The target is a putative bacterial pterin-4-alpha-carbinolamine dehydratase.

Target sequence: MGRPGEGDGQEDAVARGLGAHDPALVPAVSQLEDTEITAELARTPGWKRSGQAIERLYRFRDFQEAMVFVNWVAAIAERANHHPDVTIRYNEVTISVWTHSDGGLTAKDFTLARWIDAL

Starting antibody Fv, with heavy (HC) and light (LC) chains each numbered sequentially: VH: EVQLVESGGGLVQPGGSLRLSCAASGFVFEASKMNWVRQAPGKGLEWVGEIRDIFDSYTTHYAESVKGRFTISRDDSKNSLYLQMNSLKTEDTAVYYCARSRSFSGEVGGSRRALDPWGQGTTVTVSS VL: DIVMTQTPLSLSVTPGQPASISCKSSQSLVDSNGDTDLNWVLQKPGQSPQRLIYEVSNRSSGVPDRFSGSGSGTDFTLKISRVEAEDVGVYYCMQGYTLRTFGQGTKLEIK

Every structure and outcome here reflects how a prediction model sees the interface, and none is a laboratory measurement.

Problem: HC F27, in CDR-H1, only grazes the target's A118. What does HC F27L do?

Solution: It is predicted to be harmless, and the starting design remains the running best. Leucine grazes A118 too, so the aromatic ring seems to add little.

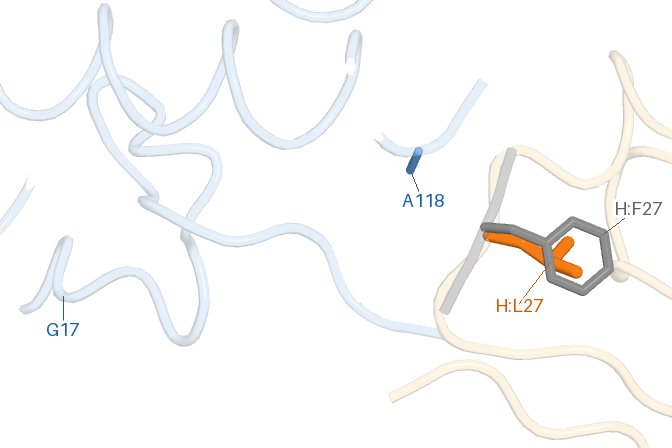
HC F27L near target G17 and A118, with the old side chain gray, the new one orange and target residues blue. These views use one predicted model apiece and draw its polar contacts as dashes; the discussion ignores those that don't recur across predictions.

Problem: HC S105, in CDR-H3, hydrogen-bonds to target E65 through both backbone and side chain. How does HC S105P fare?

Solution: The predicted loss is large, and the variant has no reliable placement on the target. Proline lacks both a backbone NH and a hydroxyl, which probably costs both bonds.

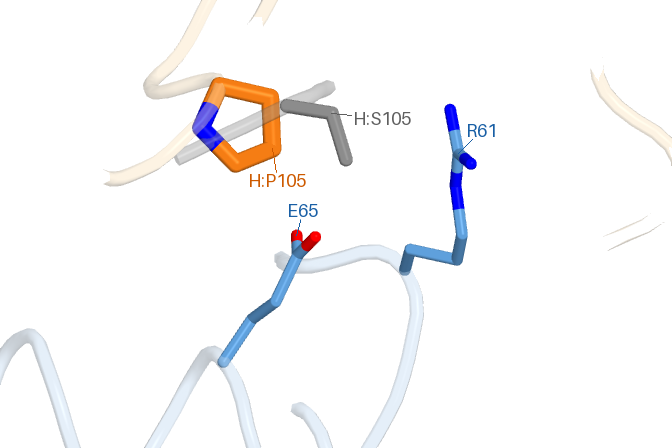
HC S105P laid onto the earlier pose, beside target R61 and E65.

Problem: HC F104, in CDR-H3, nestles among target F60, V68, F69, W72 and L119. What follows when HC F104Y adds a hydroxyl?

Solution: The prediction is neutral, so phenylalanine stays. Tyrosine contacts target F60, E65, F69 and L119 and hydrogen-bonds to the L119 backbone, perhaps offsetting the lost contacts with V68 and W72.

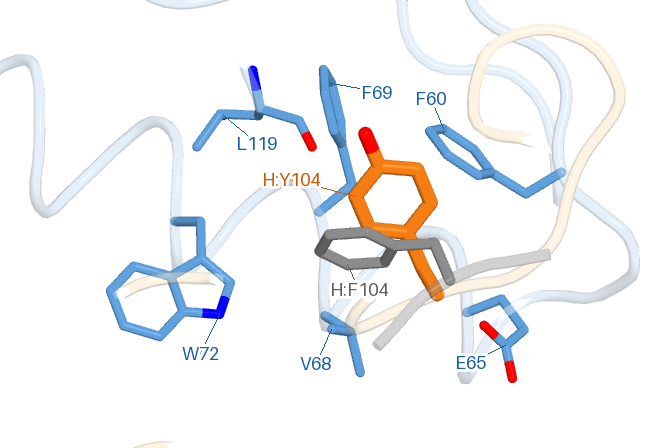
HC F104Y among target F60, E65, V68, F69, W72 and L119.

Problem: LC N33, in CDR-L1, rests against target R61. What comes of placing a negative charge there with LC N33D?

Solution: The mutation is predicted to be harmful. No dependable pose emerges, so contacts cannot explain why an acid fares poorly beside this arginine.

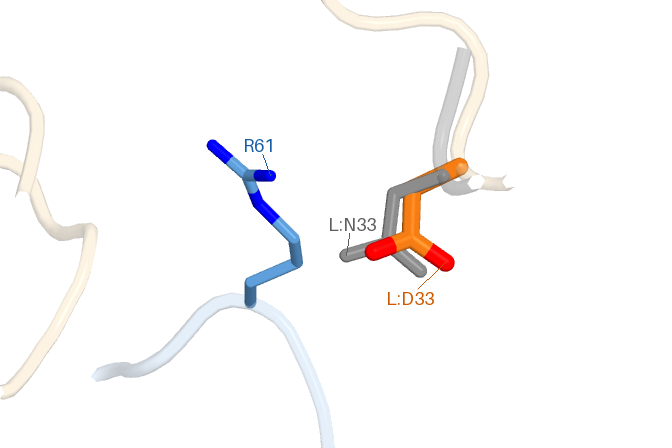
LC N33D laid onto the earlier pose, beside target R61.

Problem: HC G26, in CDR-H1, brushes target A118. Does HC G26H make a difference?

Solution: Essentially no change is predicted, and glycine is retained. Histidine finds no consistent partner, suggesting that this position lies at the fringe of the interface.

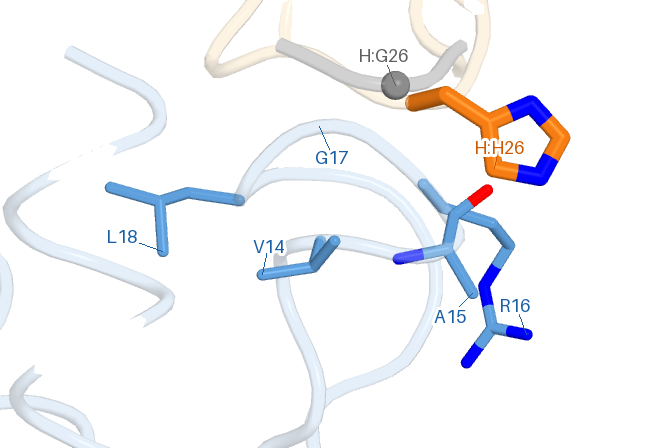
HC G26H near target V14, A15, R16, G17 and L18.

Problem: HC A31, in CDR-H1, lies against target W72. What happens when HC A31L enlarges the side chain?

Solution: A large predicted loss follows, leaving the binder's position uncertain. The space beside the tryptophan may fit a methyl group and little more.

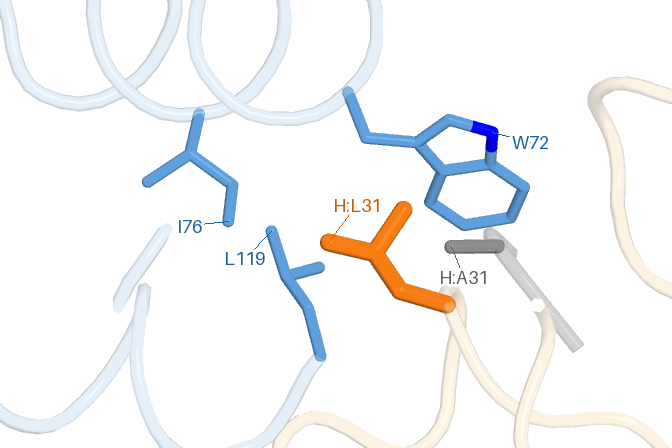
HC A31L with target W72, I76 and L119.

Problem: HC F104L puts an aliphatic side chain where the ring meets target F60, V68, F69, W72 and L119. How does it compare?

Solution: Leucine is predicted to be harmful, and the complex cannot be modelled with confidence. Since tyrosine is tolerated, this patch probably needs the breadth of an aromatic ring.

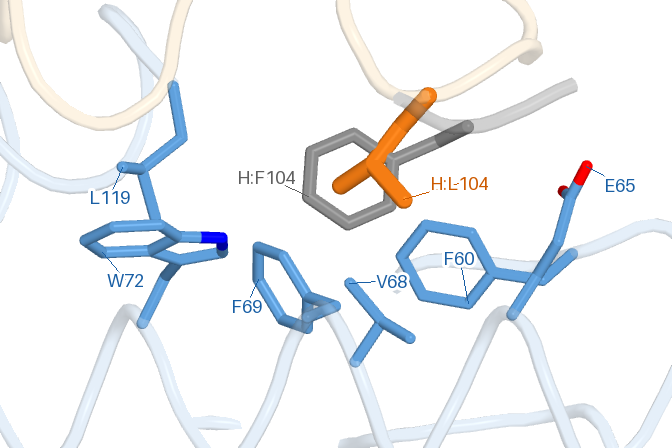
HC F104L among target F60, E65, V68, F69, W72 and L119.

Problem: HC E30, in CDR-H1, leans on target W72 and forms a salt bridge with R79. What does HC E30D, with the same charge on a shorter arm, bring?

Solution: It brings a predicted loss and an uncertain pose. Glutamate's extra methylene may be what lets it cover the tryptophan while reaching the arginine.

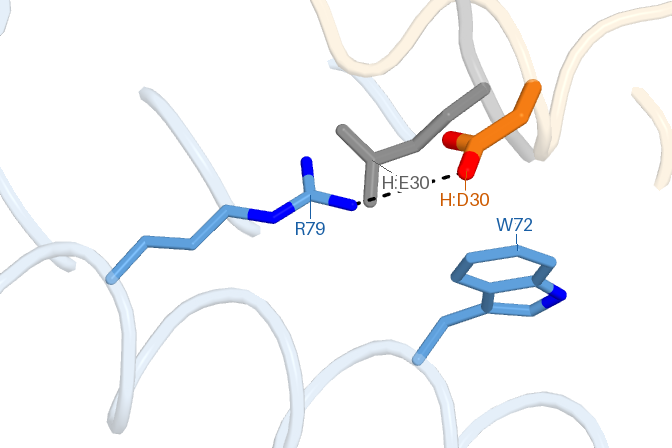
HC E30D with target W72 and R79.

Problem: HC F55, in CDR-H2, sits against target N71 and W72. How does HC F55D, trading a ring for an acid, turn out?

Solution: It is predicted to be helpful, and this variant becomes the running best. Aspartate only skims target V68 and W72, so its contacts do not explain the gain. Perhaps a small, easily hydrated group suits this edge better.

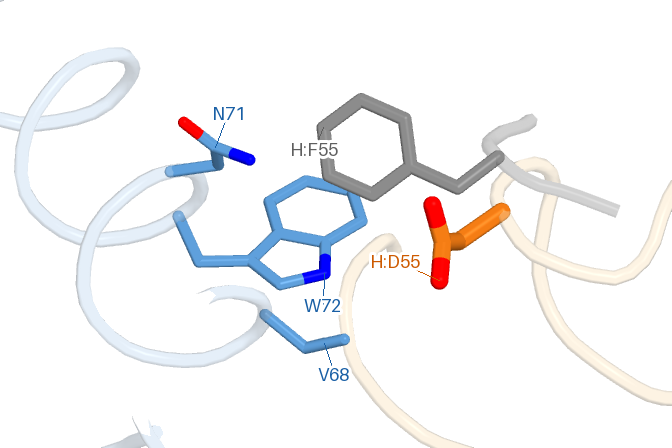
HC F55D with target V68, N71 and W72.

Problem: With HC D55 in place, HC S105K replaces the serine bonded to target E65 with a positive residue. What is the result?

Solution: The result is a predicted loss. Lysine holds no lasting contact with the target, although HC V28 gains one with target I76. It may be too long and flexible to reproduce serine's close hydrogen bonds.

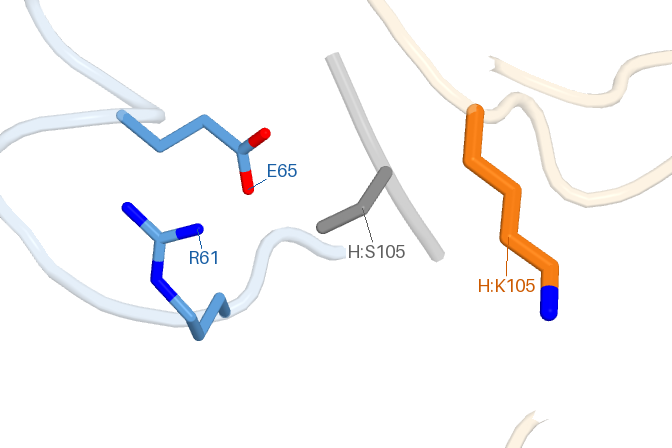
HC S105K beside target R61 and E65.

Problem: HC R102, in CDR-H3, hydrogen-bonds to the backbone of L119, the target's last residue. What does HC R102Y change?

Solution: Tyrosine is predicted to be harmful. It makes only glancing contact with L119, and the binder shifts. Arginine's reach and positive charge plausibly suit the oxygens at the end of the target chain.

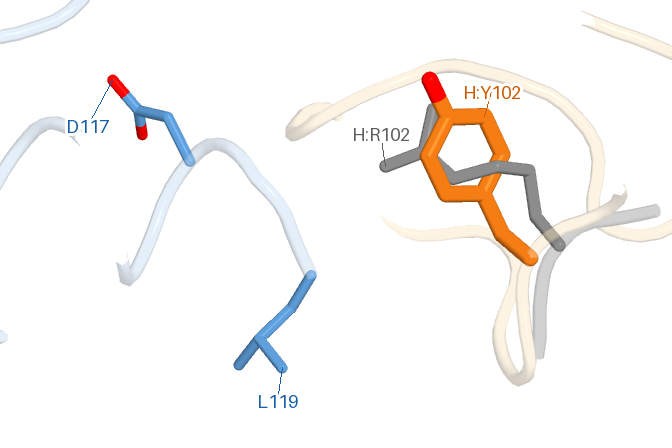
HC R102Y near target D117 and L119.

Problem: HC S105N offers target E65 an amide in place of serine's hydrogen-bonding hydroxyl. Where does this variant land?

Solution: It is predicted to be harmless, and the running best keeps serine. Asparagine lies against E65 and preserves the backbone hydrogen bond. As the pose moves, HC V28 meets target I76, HC E30 and HC I54 leave target W72, and HC R112 draws away from the like charge of target R61. A compact polar residue with a free backbone NH seems sufficient.

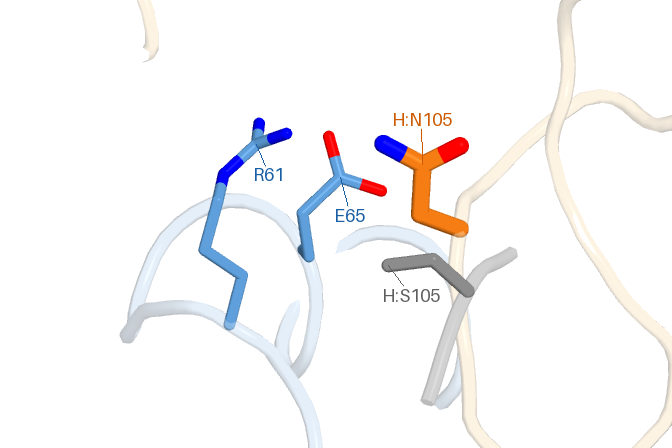
HC S105N beside target R61 and E65.

Problem: HC G109, in CDR-H3, has no regular contact with the target. What is the effect of HC G109F?

Solution: A predicted gain makes this the running best. The ring settles against target Y58, F60, F69 and L119, probably burying hydrophobic surface that glycine cannot. The pose also adjusts, adding a backbone-to-backbone hydrogen bond between HC S105 and target R61 and bringing HC V108 against target R56.

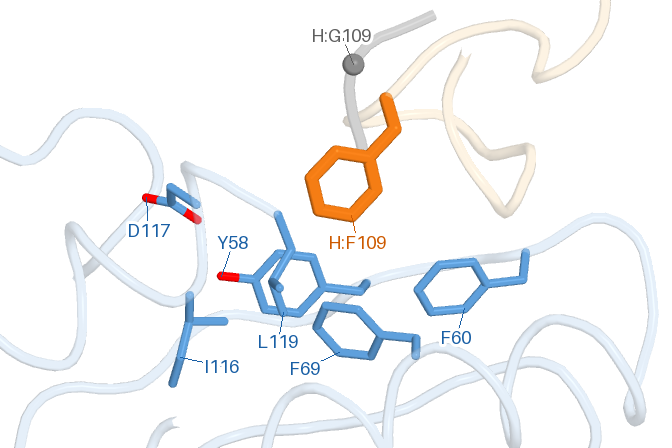
HC G109F among target Y58, F60, F69, I116, D117 and L119.

Problem: In this running best, LC N33 just brushes target D62. How does LC N33Y do?

Solution: The mutation is predicted to be helpful and is carried forward. Tyrosine lies along target R61 and D62 and hydrogen-bonds to D62, likely spanning a gap that asparagine and aspartate cannot. Elsewhere, HC R102 gains a hydrogen bond to the backbone of target D117, HC F104 leaves target L119, and HC S105 loses its backbone bonds to target R61 and E65.

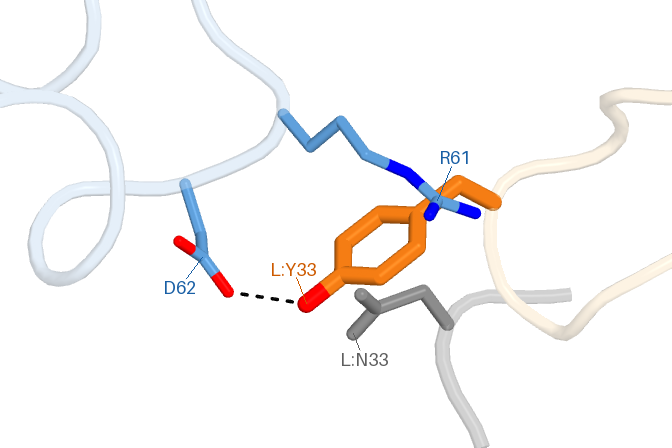
LC N33Y with target R61 and D62.

Problem: HC F109 now contacts target Y58, F60, F69 and L119. What happens with the branched side chain of HC F109I?

Solution: This is a predicted loss. Isoleucine keeps only Y58 and F60. HC S105 regains its backbone bonds and HC E107 forms one with target R59, while HC R102 loses target D117 and HC V108 loses target R56. The added bonds apparently do not make up for the lost contacts.

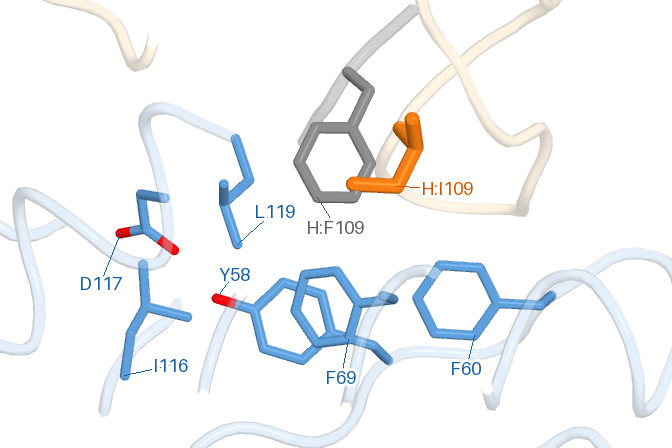
HC F109I among target Y58, F60, F69, I116, D117 and L119.

Problem: HC F109S puts a small polar residue at that same hydrophobic patch. What follows?

Solution: It is predicted to be very harmful. Serine has no stable contact, and the binder repositions. HC V28 trades target A118 for I76, HC V108 leaves target R56, and HC F104 regains target L119. The trend from phenylalanine through isoleucine to serine suggests that covering this patch matters.

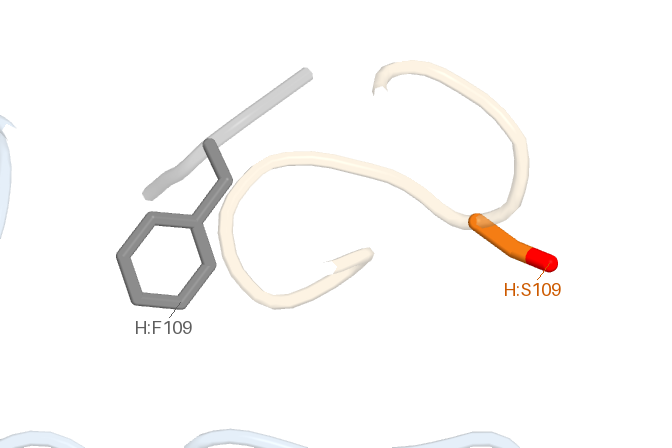
HC F109S, with the earlier binder laid onto the variant's pose.

The best design overall carries HC F55D, HC G109F and LC N33Y, a large predicted gain over the start with a confidently modelled interface.

Final sequences: VH: EVQLVESGGGLVQPGGSLRLSCAASGFVFEASKMNWVRQAPGKGLEWVGEIRDIDDSYTTHYAESVKGRFTISRDDSKNSLYLQMNSLKTEDTAVYYCARSRSFSGEVFGSRRALDPWGQGTTVTVSS VL: DIVMTQTPLSLSVTPGQPASISCKSSQSLVDSYGDTDLNWVLQKPGQSPQRLIYEVSNRSSGVPDRFSGSGSGTDFTLKISRVEAEDVGVYYCMQGYTLRTFGQGTKLEIK

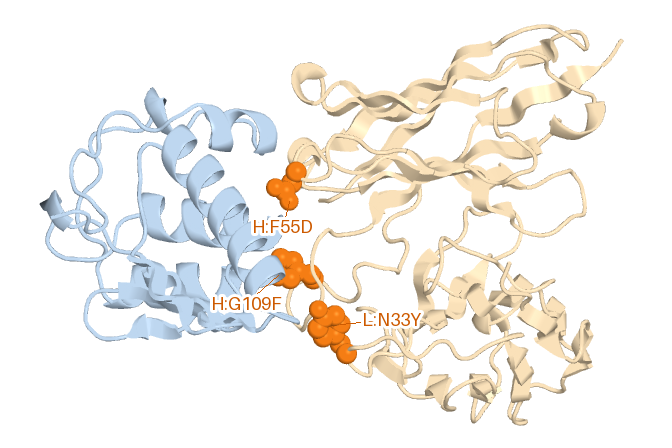
The final complex, with the target pale blue, the binder pale orange and side chains that differ from the start as orange spheres.

What does this target want from a binder? The predictions favor aromatic rings at HC 104 and HC 109, which together cover target Y58, F60, V68, F69 and L119. Beside target W72 they favor a small alanine at HC 31, a glutamate at HC 30 that reaches target R79, and aspartate over phenylalanine at HC 55.

Around this core, they favor arginine at HC 102 for the backbone of target D117 and L119, and tyrosine at LC 33 for target R61 and D62. Serine or asparagine suits HC 105, although its bonds do not persist in the final model. That model also pairs HC V28 with target A118, HC R112 with target E65, and LC D31 with target R61, at binder positions no variant tests.

The predictions argue against proline or lysine at HC 105, added bulk at HC 31, a shorter acid at HC 30, tyrosine at HC 102, aspartate at LC 33, and giving up either central aromatic ring.